How does a small protein grip a surface that is mostly charged? Glutamate, aspartate and arginine are already well served by water, so a binder has to replace the hydrogen bonds it takes away from them while finding what nonpolar surface it can. That was the problem posed by a site on an ABM domain-containing protein from an unclassified Chloroflexota bacterium, where a helical stretch rich in charged side chains lies near a small hydrophobic patch on a strand. The binder was a nanobody of 115 residues. All the structures and effects described here came from a prediction model rather than from experiments, and real binding may differ.

Target sequence: MGENNMVVVQNRITAPASMAERIEHGFGQHSNLNEQPGFVSFKLLKATQAPGVAEDEVLYIASTEWESMEAYEAWRSGDAFARAHSGGQGPMRATLEIFEVKVTR

Starting nanobody: EVQLVESGGGLVQTGDSLRLSCAASGSIISNNVAAWFRQAPGKQRELVARVLRSGRLNYADFAKVRFTISRDTAKQTVYLQMSSLRPEDTAVYYCAVFSVTGDYWGQGTQVTVSS

Computed backbone of the complex, before any changes:
């Protein structure tokens, strides 16, 4: 019943390979995500095999899982996000995708 | 390039009302989370009110009784009706829209409430 409402939000980040350490360090910093209502988990994924990624680039996915779309929306539009969302990152490109969780094993 | 433009701020007295408007130059109000934030001098930006994609409204505790958020999707505009204003409501008020294609923020409109 509750699992039918779960969502995964993925921020797909493409950046120059020279930025890899900065990206991993930035996402490794302390975060209030564990305190957010409806937050389930976070993973930062680095592609080891990804067709279409340029030789001098890296691909990361910052993946969060939430109990519901509304839990994600509350975090996305909340004080903690607004405060953390303060600086641009030069040559990084990012796209956001949101998925419903349909099957869990 | 879609832009958000706030208007309706100004100098008012304690107890007055103001209506803030946020107009989008494109069609981004209908199916996204829209919100008002404020930032007072020396303080961090804080949520005032938001309307979720479901239509559900959320308010910060200080705003629950005195402020009302609404949206007009035909005009692509979000409103914040503020009543019983107090000096502590003095801040720059920002409109925001959160979508999968990006975050949109307005330039802010100043609200100053005199004693």
């Amino acid at each position: 019943m509750g699992e039918n409402n779960m969502v995964v939000v993925q921020n797909r980040i493409t950046a120059p390979a020279s930025m890899a350490e900065r990206i991993e360090h930035g996402f490794g910093q302390h975060s209030n995500l564990n305190e957010q209502p409806g937050f389930v988990s976070f993973k930062l994924l680095k592609a080891t095999q990804a067709p279409g990624v340029a030789e001098d680039e890296v691909l990361y996915i910052a993946s969060t899982e939430w109990e519901s779309m509304e839990a994600y929306e509350a975090w996305r539009s909340g004080d903690a996000f607004a405060r953390a969302h303060s600086g641009g990152q030069g040559p990084m490109r990012a796209t956001l995708e949101i998925f419903e969780v349909k099957v869990t094993r | 390039e879609v832009q958000l433009v706030e208007s309706g701020g100004g100098l008012v007295q304690t107890g007055d009302s103001l209506r803030l408007s946020c107009a989008a130059s494109g069609s981004i109000i209908s199916n996204n989370v829209a919100a008002w934030f404020r930032q007072a001098p020396g303080k961090q930006r804080e949520l005032v009110a938001r309307v979720l994609r479901s239509g559900r409204l959320n308010y910060a505790d200080f705003a629950k009784v005195r402020f009302t958020i609404s949206r007009d999707t035909a005009k692509q505009t979000v409103y914040l009706q503020m009543s019983s204003l107090r000096p502590e409501d003095t801040a720059v008020y920002y409109c925001a829209v959160f979508s999968v294609t990006g975050d949109y923020w307005g330039q802010g409109t100043q609200v100053t409430v005199s004693s």

Residues are numbered sequentially along each chain, without an antibody numbering scheme. In the starting model, the nanobody's CDR2 loop lay against the target's helical residues Glu70, Glu73, Ala74 and Ser77. Its CDR3 loop met the target's Arg76 and Ser77 and reached Leu96 and Ile98 on the strand. Val33 in CDR1 rested on the target's Glu73, and several framework residues touched the stretch from Gly78 to Arg83. Each variant was compared with the parent sequence, meaning the best design up to that point.

The first variant, Arg50Lys in the nanobody's CDR2, scored below the parent sequence. Arg50 had packed against the target's Ala74 and made hydrogen bonds to that residue's backbone and to Ser77. With lysine, the model could not place the nanobody reliably. Lysine keeps the positive charge but lacks arginine's flat guanidinium group, which can donate hydrogen bonds in several directions, so charge alone was probably insufficient. Arg50 stayed.

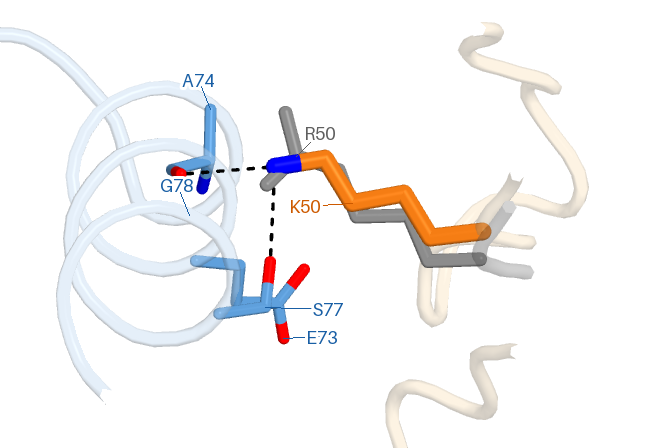
Arg50Lys near the target's Glu73, Ala74, Ser77 and Gly78, with the old side chain in gray, the new one in orange and target residues in blue. Throughout, dashed lines are the polar contacts of just the one model drawn; the description keeps to bonds found in a majority of the models.

Leu52Phe, also in CDR2, brought a large predicted gain. Leucine had packed only against the target's Glu70, whereas phenylalanine covered Glu70, Glu73 and Ala74. Glutamate has a nonpolar stem beneath its charged tip, and together with alanine's methyl group, those stems plausibly made a good bed for an aromatic ring. The nanobody's Ser54 lost its hydrogen bond to Glu70, apparently an affordable price. This variant became the parent sequence.

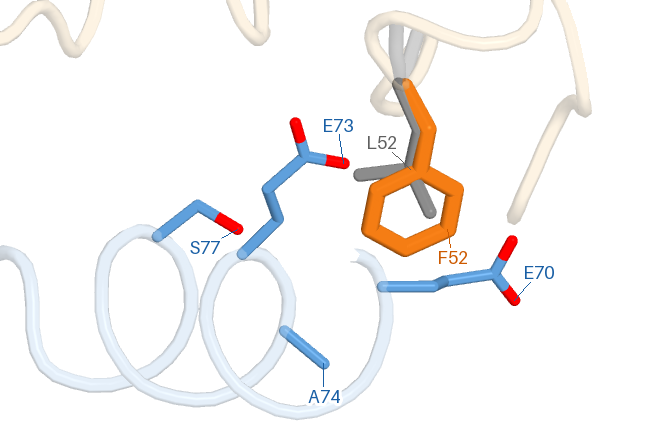
Leu52Phe with the target's Glu70, Glu73, Ala74 and Ser77.

In CDR3, Gly102Ser was expected to hurt binding. Both glycine and serine only grazed the target's Arg76, and elsewhere the bond from the nanobody's Ser54 to Glu70 returned. These contacts did not explain the loss. Glycine can adopt backbone angles that other residues find costly, and the loop may have relied on that freedom. The mutation was dropped.

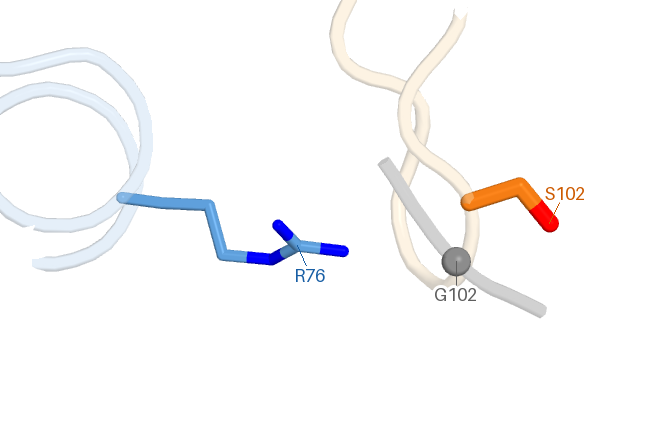
Gly102Ser beside the target's Arg76.

Ser54Arg, in CDR2, left predicted affinity about where it was. Serine had only brushed the target's Glu70, and arginine made similarly faint contact with Glu3, near the target's N-terminus. A positive charge near acidic residues can look attractive, but no salt bridge formed, and the parent sequence kept its serine.

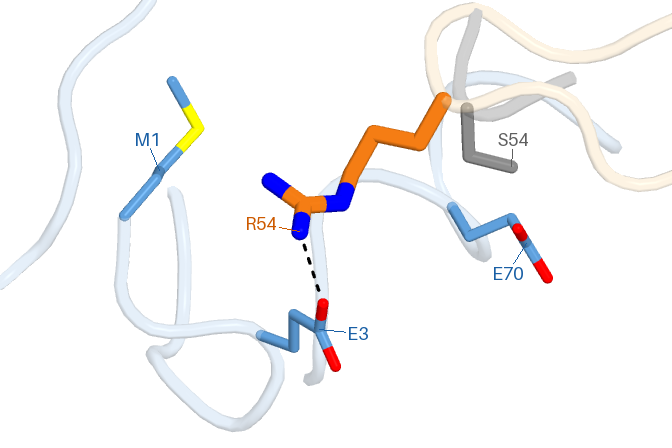
Ser54Arg with the target's Met1, Glu3 and Glu70.

The CDR3 mutation Asp103Asn also scored level with the parent sequence. Aspartate's salt bridge with the target's Arg76 became a hydrogen bond from the similarly shaped but neutral asparagine, and the framework's Trp105 gained packing against the target's Ala82. The result suggested that a polar link to Arg76 could serve without a full negative charge. With no predicted gain, Asp103 remained.

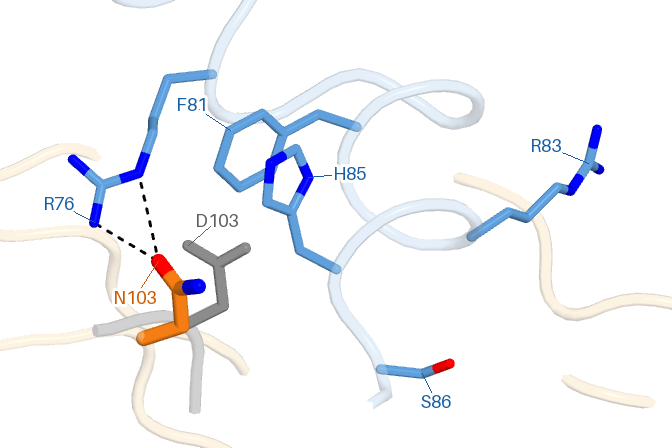
Asp103Asn with the target's Arg76, Phe81, Arg83, His85 and Ser86.

With Arg53Tyr in CDR2, predicted affinity was lower. Arg53 had formed a salt bridge with the target's Glu73 in the starting design, but in the parent sequence carrying Phe52 it only skimmed Met69 and Glu73. The tyrosine variant made a backbone hydrogen bond to Glu73, while its ring found no steady partner. The bulky ring may have fitted poorly, though the contacts alone did not show why. It was not kept.

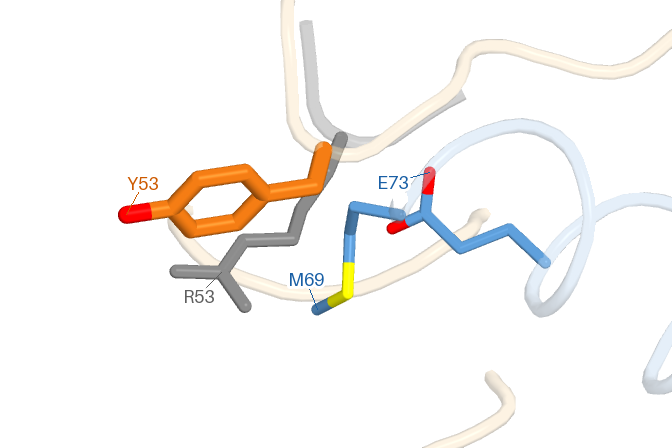
Arg53Tyr next to the target's Met69 and Glu73.

Gly102Glu produced a predicted loss. Although it put a negative charge near the target's Arg76, glutamate made no more than glancing contact, just as glycine had. Meanwhile the nanobody's Phe98 lost its packing on Arg76, and Val100 lost its packing on Leu96. Adding the side chain seemed to disturb other parts of CDR3, and glycine stayed.

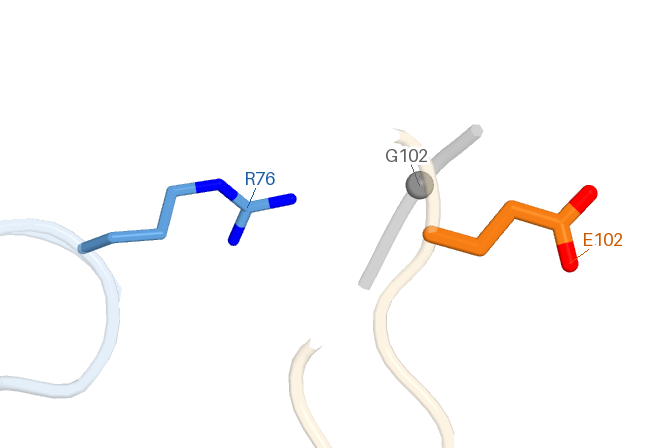
Gly102Glu and the target's Arg76.

Arg50Val scored far below the parent sequence, and the model settled on no dependable arrangement of the complex. Valine is short and nonpolar, with no way to reproduce arginine's hydrogen bonds to the target's Ala74 backbone and Ser77. Losing both reach and polarity was the likely cause, and the variant was set aside.

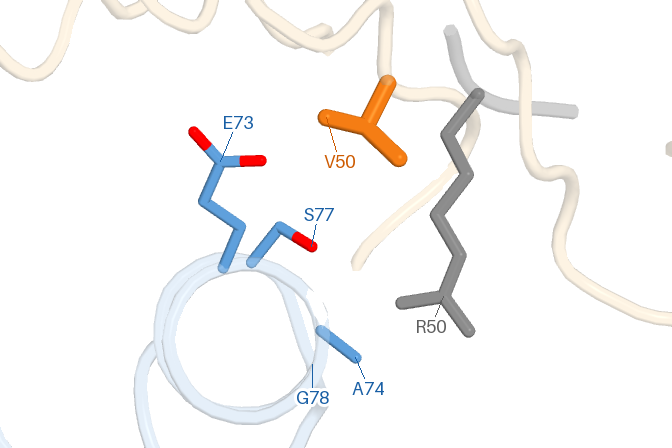
Arg50Val with the target's Glu73, Ala74, Ser77 and Gly78.

For Arg50His, predicted affinity was much lower, again without a trustworthy binding geometry. Histidine can donate a hydrogen bond, but it is shorter than arginine and usually uncharged at neutral pH. It probably could not bridge the target's Ala74 and Ser77 as arginine had, so it was not adopted.

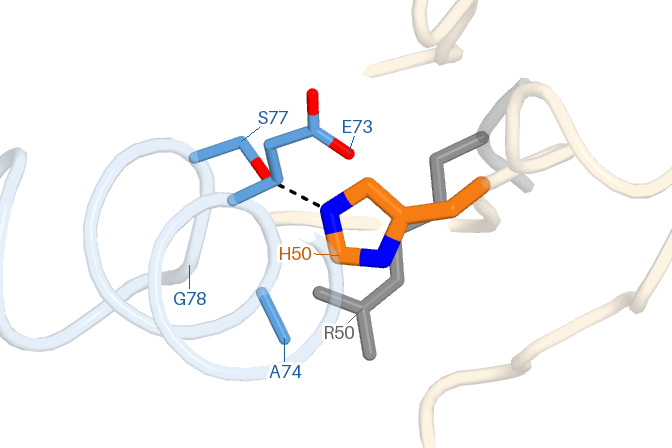
Arg50His near the target's Glu73, Ala74, Ser77 and Gly78.

Arg50Tyr was expected to hurt substantially, and it too left the nanobody's placement uncertain. Tyrosine offers length, a flat face and a hydroxyl group, but its rigid ring cannot bend as arginine's chain does. Size and some hydrogen bonding ability were apparently no substitute for arginine's fit against the target's Ala74 and Ser77. The parent sequence was unchanged.

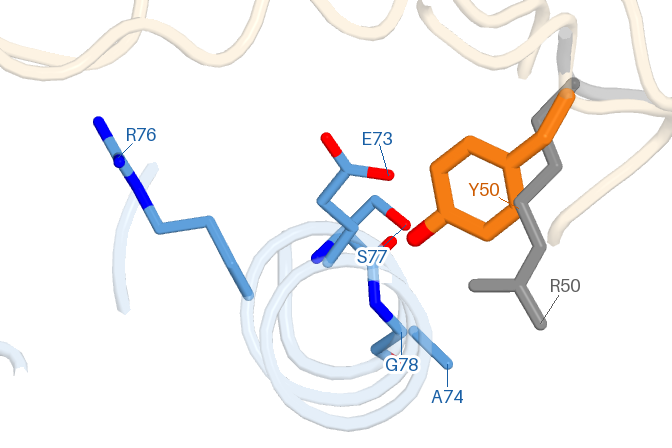
Arg50Tyr overlaid on the parent sequence's pose, with the target's Glu73, Ala74, Arg76, Ser77 and Gly78.

Back in CDR3, Asp103Ala gave a large predicted loss. The salt bridge with the target's Arg76 disappeared, and alanine made no lasting contact. The nanobody's Phe98 lost its packing on Arg76, Ser99 lost its backbone hydrogen bond to the same residue, and Val100 came away from Leu96. A new backbone bond from Thr101 to Arg76 did not compensate. Since asparagine had been tolerated, a polar side chain here probably held Arg76 and the loop in register. Asp103 was retained.

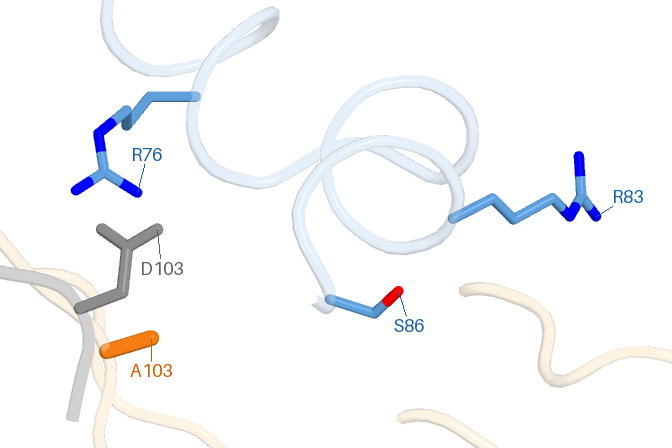
Asp103Ala with the target's Arg76, Arg83 and Ser86.

Arg50Ile fell well below the parent sequence in predicted affinity, with no convincing docked structure. Isoleucine has more nonpolar surface than valine but is equally unable to hydrogen bond through its side chain to the target's Ala74 or Ser77. Hydrophobic bulk did not appear to replace those bonds, and arginine stayed.

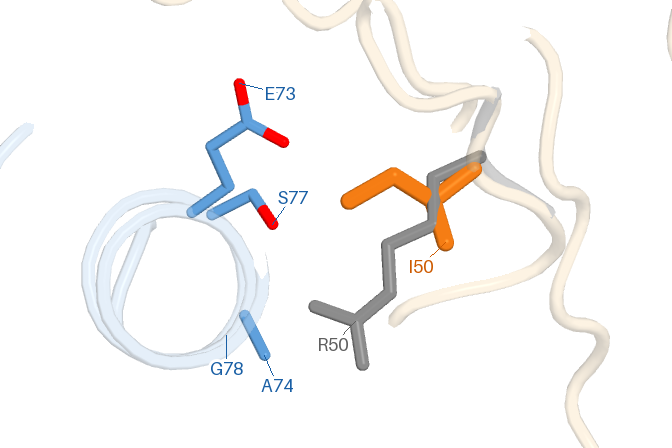
Arg50Ile superimposed on the parent sequence's pose, with the target's Glu73, Ala74, Ser77 and Gly78.

Arg53Ser was expected to help. Where arginine had only skimmed the target's Met69 and Glu73, serine hydrogen bonded to Glu73 through both its backbone and its side chain. Tyrosine had also made a backbone bond and yet scored below its parent sequence, so the advantage likely came from serine's small size and a hydroxyl held close to the main chain. This variant, now carrying Leu52Phe/Arg53Ser, became the parent sequence.

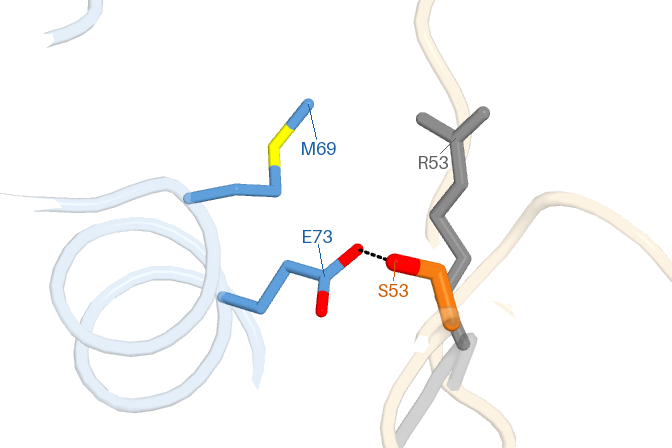
Arg53Ser beside the target's Met69 and Glu73.

Gly102Asp scored below this new parent sequence. Gly102 now made a backbone hydrogen bond to the target's Arg76, and aspartate preserved it without adding a salt bridge. The contacts therefore offered no explanation, but the result matched those for serine and glutamate and supported the idea that the loop preferred no side chain here. Glycine was kept.

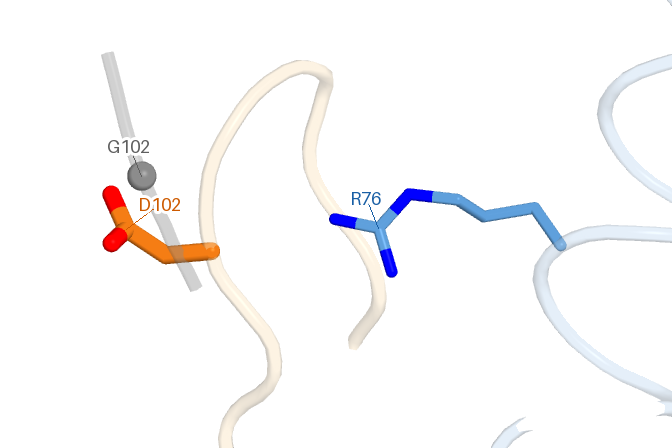
Gly102Asp with the target's Arg76.

Ser54His made no clear difference to predicted affinity. Histidine packed against the target's Met69, in place of serine's faint contact with Glu70. As with arginine, a different neighbor brought no net benefit, which suggested a tolerant position at the rim of the interface. Ser54 remained.

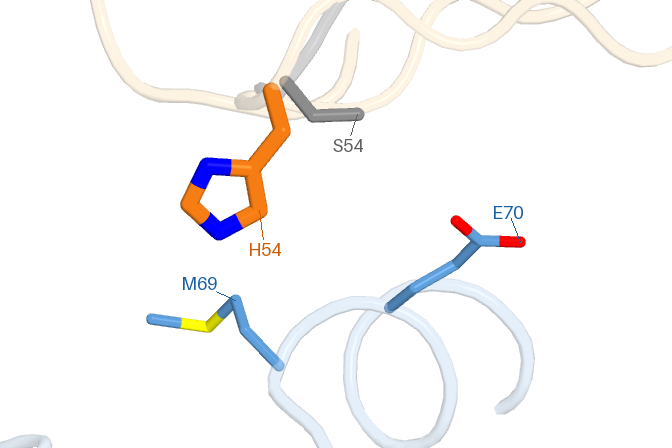
Ser54His near the target's Met69 and Glu70.

Val100Glu, in CDR3, lowered predicted affinity. Valine had packed against the target's Leu96 and Ile98, while glutamate kept only Leu96. The nanobody's Gly102 also lost its backbone bond to Arg76, although the framework's Gln44 gained a hydrogen bond to the target's Arg83. A carboxylate is costly to pull out of water and set against hydrocarbon, which probably made it a poor match for this patch. Valine stayed.

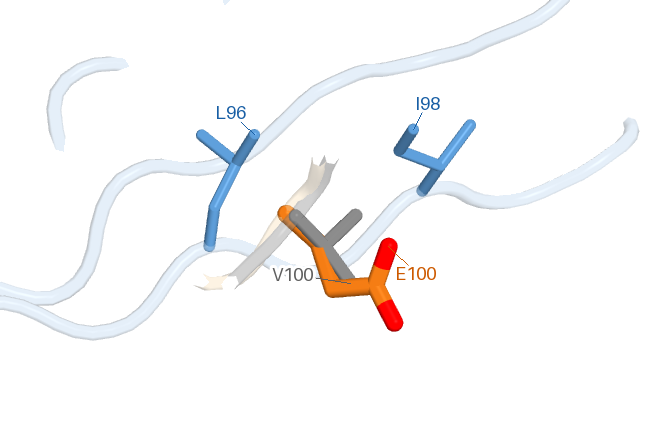
Val100Glu with the target's Leu96 and Ile98.

Phe98Leu, in the same loop, led to a steep predicted loss, and the model could no longer position the nanobody with confidence. Phenylalanine had packed against the target's Arg76 and Ser77. Leucine is also hydrophobic, but it is smaller and lacks the flat aromatic face that suits an arginine side chain, so ring shape or size probably mattered. The mutation was not carried forward.

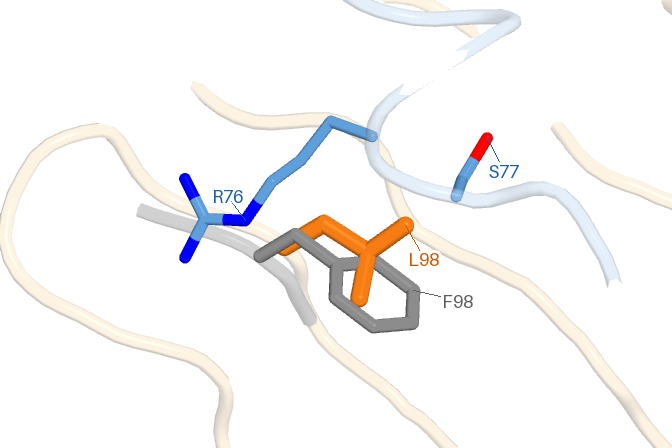
Phe98Leu laid onto the parent sequence's pose, with the target's Arg76 and Ser77.

The best design overall was Leu52Phe/Arg53Ser. Its predicted affinity was far higher than that of the starting nanobody, although the model was only moderately confident of the interface.

Final nanobody: EVQLVESGGGLVQTGDSLRLSCAASGSIISNNVAAWFRQAPGKQRELVARVFSSGRLNYADFAKVRFTISRDTAKQTVYLQMSSLRPEDTAVYYCAVFSVTGDYWGQGTQVTVSS

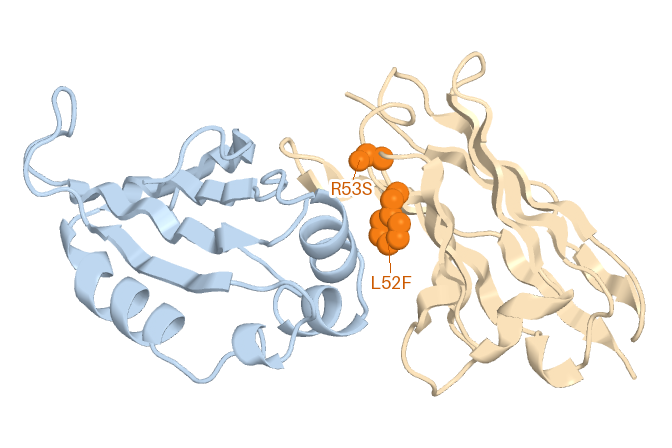
The whole final complex, with the target in pale blue, the nanobody in pale orange and the side chains changed by Leu52Phe/Arg53Ser as orange spheres.

Against the target's helical surface, the predictions favored a close fit of shape and hydrogen bonds from CDR2. They called for arginine at nanobody position 50 to bridge the target's Ala74 backbone and Ser77, an aromatic ring at 52 to cover Glu70, Glu73 and Ala74, and a small hydroxyl side chain at 53 to bond with Glu73. Position 54 was indifferent to the residues tried. The nanobody's Val33 packed on Glu73 and Ser77, and its Arg56 formed a salt bridge with Glu70, but neither was varied.

In CDR3, the predictions favored surrounding the target's Arg76 with phenylalanine at 98, backbone hydrogen bonds from Ser99 and Gly102, and aspartate or asparagine at 103, while a nonpolar residue at 100 covered the target's Leu96 and Ile98. They argued against replacing Arg50, even with lysine, and against putting tyrosine at 53, trading the ring at 98 for leucine, placing a negative charge at 100, adding a side chain at 102 or removing the polar group at 103. On this charged surface, a nearby opposite charge was not enough to earn a predicted gain, and the model preferred side chains that fitted closely against their partners.